A lone leucine, followed in its loop by a glycine and an alanine, stood out from a site otherwise built of β-strands. The site belonged to a DUF3862 domain-containing protein from Paenibacillus, and the binder was a nanobody of 123 residues.

Target sequence: MLITFAQYEKIEVGMSYDEVKEIVGGEGEALSEAENSVVYNYKGSGDLGANAVLAFHSGKLLTKAQSGLK

Starting nanobody: EVQLVESGGGVVQPGGSLRLSCAASGFTSSFAQSYWYRQAAGIERELIAAISPSGSTEYVDSVKGRFTISRDNSENTMYLQMNSLRAEDTGLYYCARERYAIVGGRLELEIIWGQGTLVTVSS

A model of the two together, with the target as the first chain:
Amino acid sequence: MLITFAQYEKIEVGMSYDEVKEIVGGEGEALSEAENSVVYNYKGSGDLGANAVLAFHSGKLLTKAQSGLK
Amino acid sequence: EVQLVESGGGVVQPGGSLRLSCAASGFTSSFAQSYWYRQAAGIERELIAAISPSGSTEYVDSVKGRFTISRDNSENTMYLQMNSLRAEDTGLYYCARERYAIVGGRLELEIIWGQGTLVTVSS
């Protein structure tokens, strides 16, 4: 599932993964998982290799970053 | 410390094939977005292929159908299979891999680079 910059902007700190999935329309790719933390990658639209990385702690989005999204 | 080491470069005739390897060490995560770049003399480094944590691949048009990026997670190694090589493919090939960190509550993405492996396509 490709995330757009517009979808990325709608994602806010404090959202659950389920809420993020509703915005993007699909699952992310787990980069890492620990007891209370998970980091997801979403392949993005835009530049070649565009992506977004979303870090969750205790089921809530802690922080996000992106590269090349449009 | 984290490190990427490329290997497999060499001299090959037009139409030939090479397989490049990128061995990773010191990374805390085995699933990160990774890339191959190349740099010909007098030209800026060019992104040519990407592979996502789940294995999804993307290529620039100039290599699409000739190059294949892949990886072996059990050995933490990424590959670039290069077929139907042309003179314009000559250059220094770099692998690169994302590493992330949370600094001051922000997610920072860092790109870790290898040293490069030379590919020369010459008749």

All structures and binding outcomes were computed, not measured. Residues were numbered sequentially along each chain, without antibody conventions. Each design was made from, and compared with, the best so far, called the incumbent.

## Design 1

Pro53→Ala + Glu58→Asp, both in the binder's CDR2, produced looser predicted binding than the starting nanobody. The swaps removed a rigid ring and shortened an acidic side chain. Neither molecule could be placed reliably on the target, so no contact explained the decline.

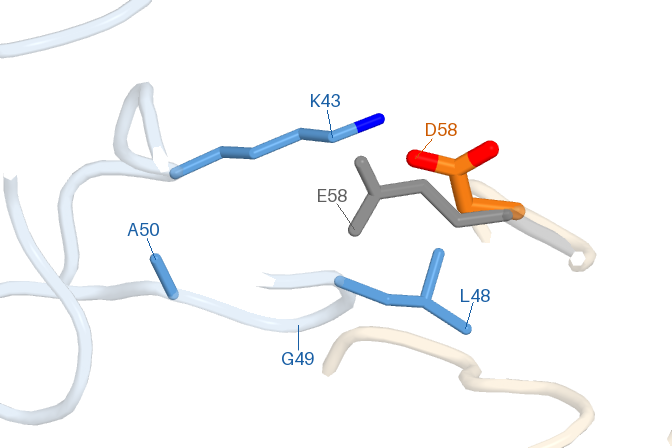
Glu58→Asp is shown near target Lys43 and Leu48, with the old side chain gray, the new one orange and target residues blue. The close-ups each come from a single predicted structure, whose polar contacts are dashed; the text follows the consensus of the predictions, so the two can differ.

## Design 2

Gln33→Arg + Tyr59→Val was predicted to make binding weaker. CDR1 gained a positive charge and CDR2 lost an aromatic ring, but the binder's position remained uncertain and the cause could not be traced.

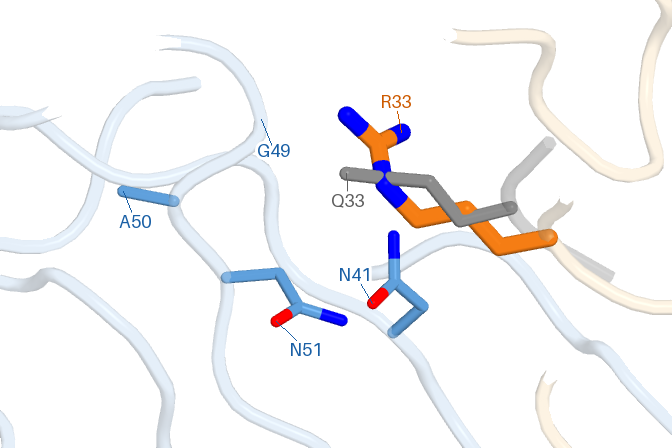
Gln33→Arg is shown beside target Asn41, Gly49 and Asn51.

## Design 3

Ser52→Arg + Glu58→Ser made the nanobody bind worse in the model. Both swaps shifted CDR2 toward positive charge. Again no dependable complex emerged, and the starting sequence remained the incumbent.

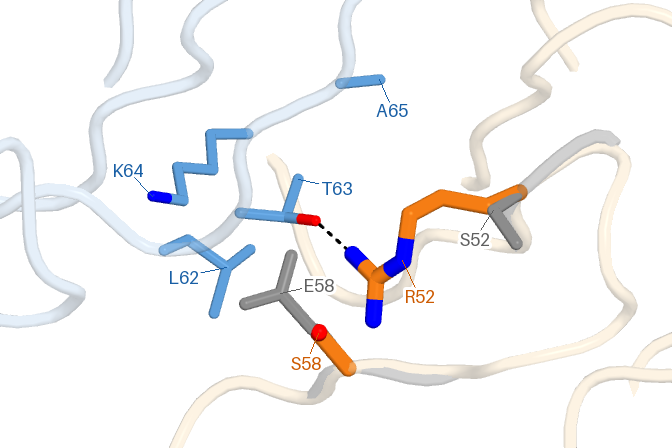
Ser52→Arg + Glu58→Ser is shown with target Leu62 to Ala65, the old binder overlaid on the new pose.

## Design 4

For Glu58→Asp + Glu98→Gln, the computed verdict was strongly beneficial. A well-defined complex appeared where there had been none. Binder Asp58 formed a salt bridge with target Lys43 and rested against Leu48, the target's loop leucine, while Gln98 in CDR3 hydrogen-bonded to target Asn51.

An amide can both donate and accept hydrogen bonds and costs less to bury than a carboxylate, which may have suited Gln98 to this neutral partner. Asp58 had not rescued design 1, although neither swap was tested alone. Both were carried forward.

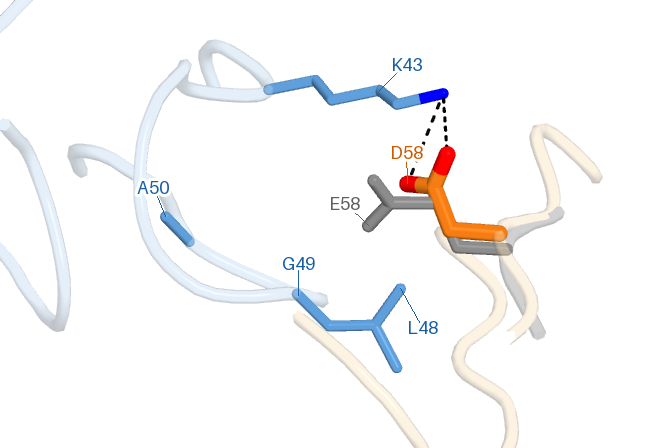
Glu58→Asp is shown with target Lys43, Leu48 and Gly49.

## Design 5

Bearing Phe31→Tyr + Tyr100→Lys, the binder was predicted to bind far less strongly. In the incumbent, Phe31 of CDR1 only grazed target Leu31, whereas Tyr100 of CDR3 lay against target Leu31 and Val39. The variant had no reliable placement. Putting a charge on this nonpolar patch seemed the likelier cause, though the swaps were not separated.

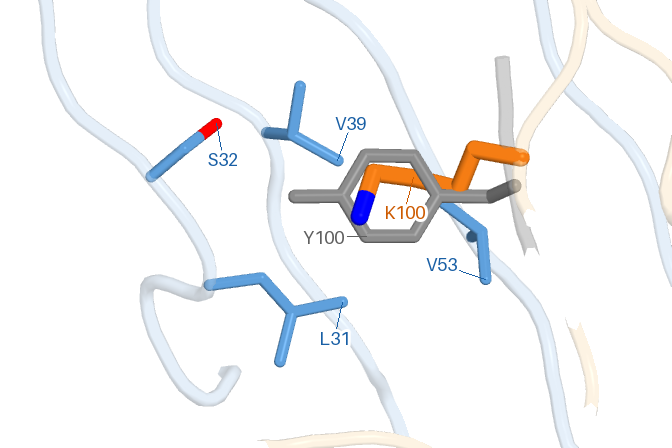
Tyr100→Lys is shown among target Leu31, Val39 and Val53.

## Design 6

Under Gln98→Lys + Leu107→His, the modelled interaction was heavily disfavoured. In the incumbent's CDR3, Gln98 had bonded to target Asn51, and Leu107 had covered target Val53 to Ala55 and Thr63 to Ala65. The variant no longer settled into a credible complex. A charge at the first position or a polar ring on the largely nonpolar surface at the second could each have been responsible.

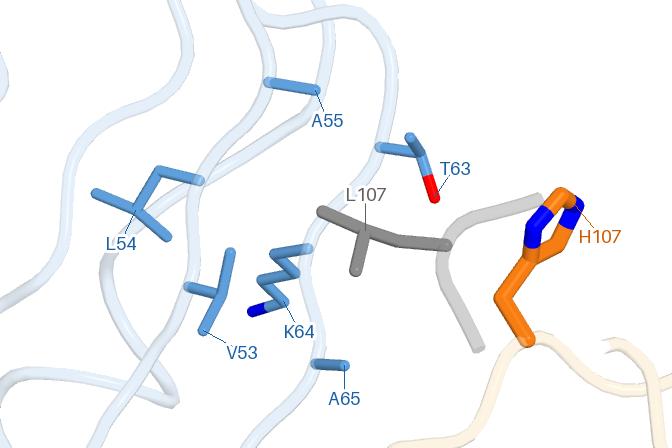
Leu107→His is shown with target Val53, Ala55, Thr63 and Ala65, the variant overlaid on the earlier design's pose.

## Design 7

Pro53→Gly + Leu109→Ile produced much looser predicted binding than the incumbent. Binder Pro53 had rested on target Leu31, but glycine merely brushed target Glu29. In CDR3, Ile109 kept the leucine's contacts with target Ala65 and Gln66 and lost Val53.

Elsewhere, binder Gln33 and Tyr35 reached target Gly49, while other contacts lapsed, including that of binder Tyr100 with target Val39. Poorer coverage of the nonpolar strands was a plausible explanation.

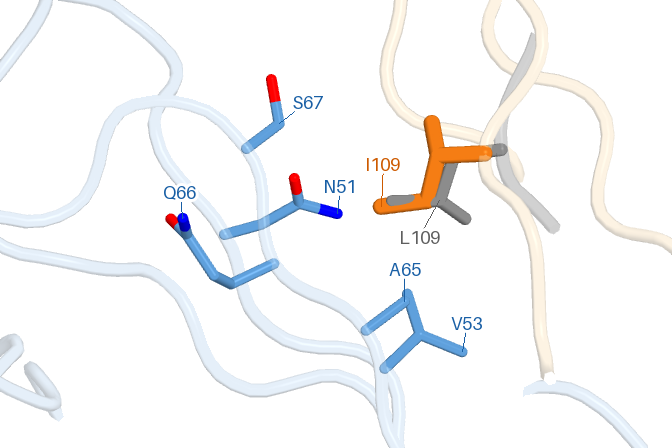
Leu109→Ile is shown against target Val53, Ala65 and Gln66.

## Design 8

Ser54→Asn + Ile102→Val was predicted to make little difference to binding. In CDR2, Asn54 lost the serine's side-chain hydrogen bond to target Glu29 but kept the backbone one. In CDR3, Val102 touched target Thr63 where isoleucine had touched Ala55. Both changes appeared tolerable, but neither was retained.

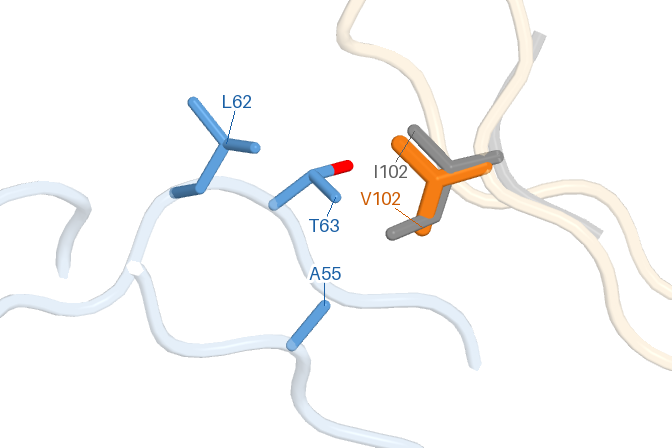
Ile102→Val is shown near target Ala55, Leu62 and Thr63.

## Design 9

Asp58→Leu + Gly105→Asn made the nanobody a worse binder by computation. Leu58 still met target Leu48 but could not form the salt bridge with Lys43. In CDR3, Asn105 replaced a glancing contact with a backbone hydrogen bond to target Thr63, yet nearby Leu107 lost touch with target Leu54 and Ala55. Either loss may have outweighed the new bond.

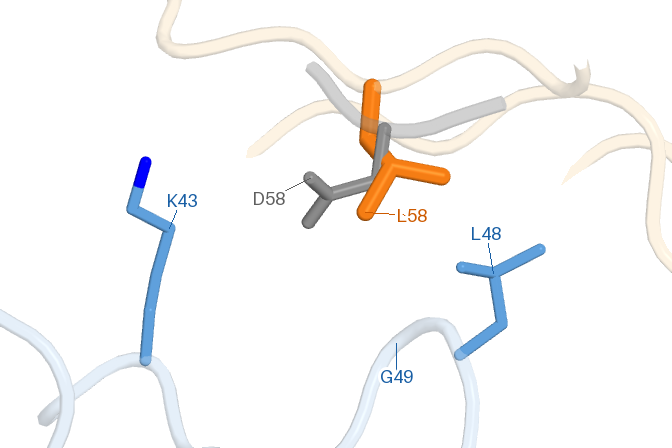
Asp58→Leu is shown beside target Lys43, Leu48 and Gly49.

## Design 10

The prediction for Pro53→Leu + Asp58→Glu came out beneficial. Binder Leu53 kept the contact with target Leu31 and added a backbone hydrogen bond to Glu29, plausibly because leucine has the backbone NH that proline lacks. Binder Ser52 lost its own bond to that glutamate.

The restored Glu58 gave up the salt bridge, lay against target Lys43 and Leu48, and hydrogen-bonded to the backbone of Gly49. The pair shared the credit and became part of the new incumbent.

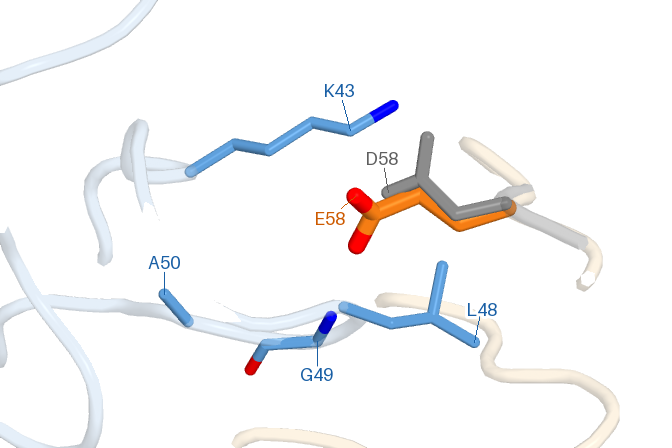
Asp58→Glu is shown with target Lys43 and Leu48 to Ala50.

## Design 11

With Phe31→Trp + Leu107→Val, the binder was expected to bind less strongly. Trp31, like phenylalanine, only skimmed target Leu31, although binder Ala32 gained contact there. Val107 kept the backbone bond to target Thr63 and touched Lys64 but no longer reached Ala55. Valine may have been too short to span these strands as leucine had.

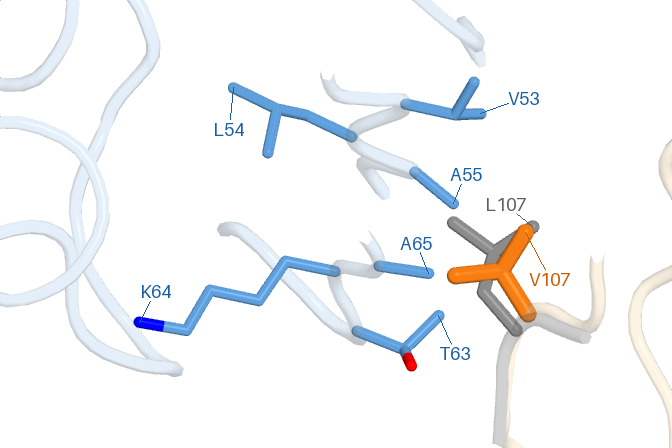
Leu107→Val is shown over target Val53, Ala55, Thr63 and Ala65.

## Design 12

Under Gln33→Tyr + Ser54→Asn, the predicted interaction was disfavoured. Binder Tyr33 stayed against target Asn51 but lost the glutamine's hydrogen bond to the Gly49 backbone. Binder Asn54 touched target Glu29 without any of the serine's hydrogen bonding, although Ser52 regained its bond. Since Asn54 had been tolerated in design 8, suspicion fell on the tyrosine, or on the combination.

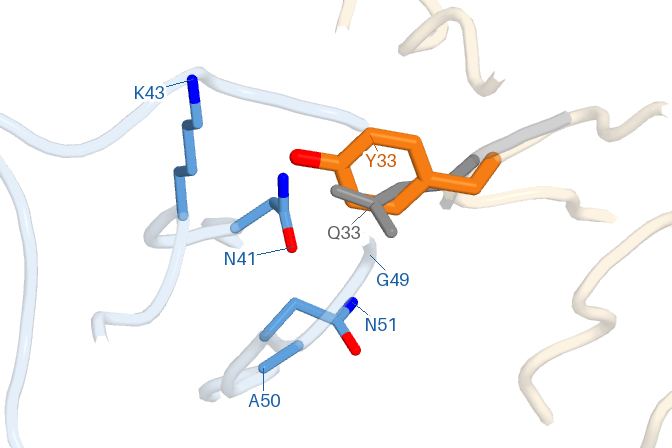
Gln33→Tyr is shown near target Asn41, Gly49 and Asn51.

## Design 13

Leu53→Met + Tyr100→Met gave looser computed binding than the incumbent. Binder Met53 reproduced the leucine's contacts. Met100 kept target Leu31 but exchanged Val39 for Val53, and binder Leu107 slipped off target Ala55. Together with design 5, this suggested that a broad ring suited position 100 better than a flexible chain, even a nonpolar one.

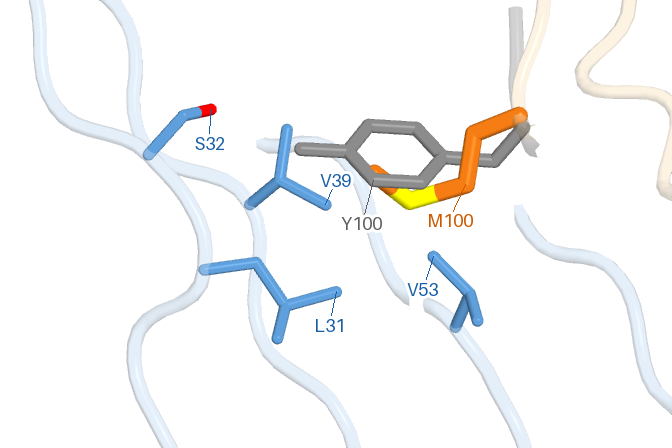
Tyr100→Met is shown among target Leu31, Val39 and Val53.

## Design 14

On this prediction, Glu58→Asp + Arg106→Val left binding essentially no different. Binder Asp58 recovered the salt bridge with target Lys43 and gave up the bond to Gly49, while CDR3 residue 106 hardly met target Thr63 in either form. The two acids seemed interchangeable, pointing to Leu53 as the likelier source of the gain in design 10. The incumbent stood.

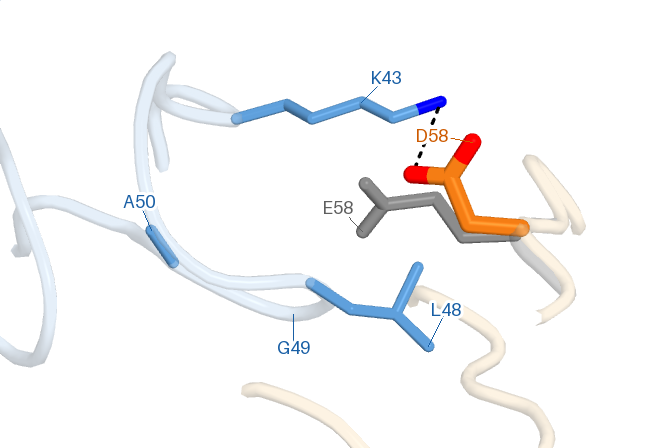
Glu58→Asp is shown alongside target Lys43, Leu48 and Gly49.

## Design 15

Ser54→Arg + Arg106→Lys made the nanobody bind much the same in the model. Arg54 lost the side-chain hydrogen bond to target Glu29 and formed no salt bridge despite its opposite charge. Its backbone bond persisted, and binder Ser52 bonded to the glutamate, perhaps compensating. Lys106 remained peripheral, and neither swap was kept.

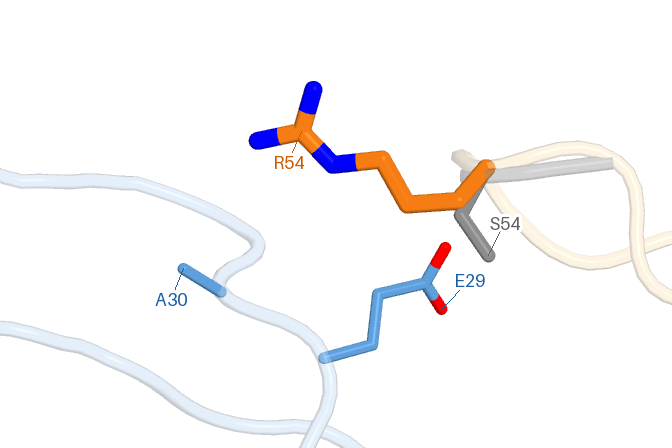
Ser54→Arg is shown next to target Glu29 and Ala30.

## Design 16

For Leu53→Thr + Val103→Ile, the computed effect was inconsequential. Binder Thr53 preserved the backbone bond to target Glu29 and the contact with Leu31, and its hydroxyl also bonded to Glu29. Exposed hydrogen bonds compete with water, which might explain the lack of gain. CDR3 residue 103 made no lasting contact either way, and the incumbent was retained.

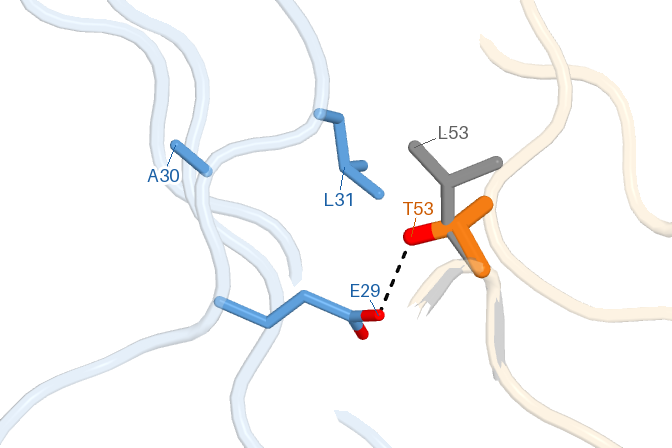
Leu53→Thr is shown with target Glu29, Ala30 and Leu31.

## Design 17

Carrying Ser54→Gly + Arg106→Val, the binder had roughly unchanged predicted affinity. Gly54 kept only the backbone bond to target Glu29, binder Ser52 again bonded to that residue, and Val106 stayed at the margin of target Thr63. The serine side chain at position 54 thus appeared dispensable, though the swaps were not adopted.

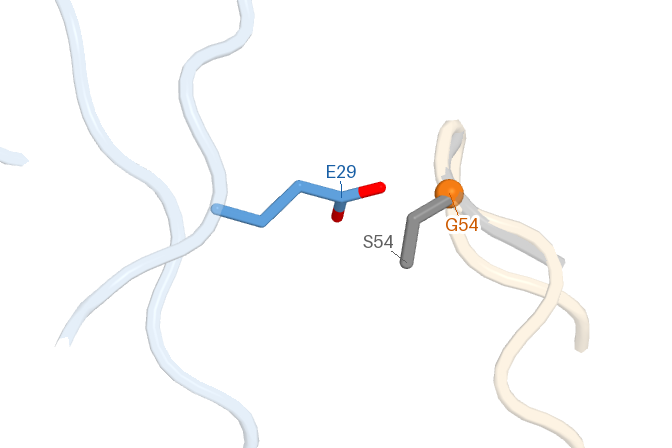
Ser54→Gly is shown beside target Glu29.

## Design 18

Under Leu53→Thr + Tyr59→Trp, the modelled interaction was largely unaffected. Binder Thr53 bonded to target Glu29 through backbone and side chain, perhaps offsetting its lost contact with Leu31. Binder Trp59, like the tyrosine before it, scarcely reached target Leu48. The incumbent stayed in place.

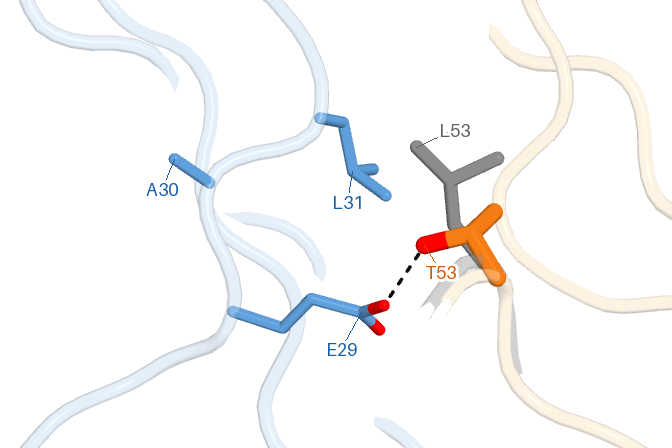
Leu53→Thr is shown against target Glu29 to Leu31.

## What the predictions favoured

The best design was design 10, which differed from the start only by Pro53→Leu + Glu98→Gln. It had a confidently modelled interface and was predicted to bind far better than the starting nanobody.

Final sequence: EVQLVESGGGVVQPGGSLRLSCAASGFTSSFAQSYWYRQAAGIERELIAAISLSGSTEYVDSVKGRFTISRDNSENTMYLQMNSLRAEDTGLYYCARQRYAIVGGRLELEIIWGQGTLVTVSS

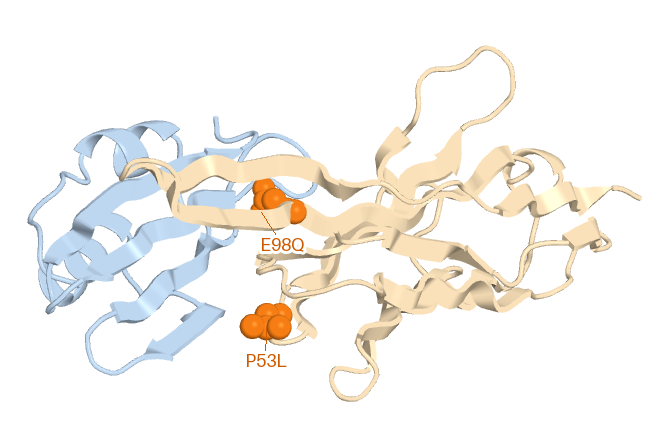
The whole final complex is shown with the target pale blue, the binder pale orange and the side chains from Pro53→Leu + Glu98→Gln as orange spheres.

Because swaps came in pairs, preferences at single positions remained inferences. The predictions favoured a CDR3 that covered the target's strands with largely nonpolar side chains: an aromatic Tyr100 on target Leu31 and Val39, Leu107 across target Val53, Ala55, Thr63 and Ala65, and Leu109 on target Val53, Ala65 and Gln66. Around target Asn51 and Gly49 they favoured neutral amides, supplied by binder Gln98 and Gln33.

In CDR2 they favoured an acid of either length at position 58, facing target Lys43 and Leu48, and backbone hydrogen bonds from positions 53 and 54 to target Glu29. Leucine or threonine served at 53, while 54 and the peripheral 106 accepted varied side chains. The changes to avoid, on these predictions, were a charge at binder position 98, loss of the ring at 100, polar or β-branched replacements for Leu107, isoleucine at 109, tyrosine at 33, proline or glycine at 53, and removal of the acid at 58.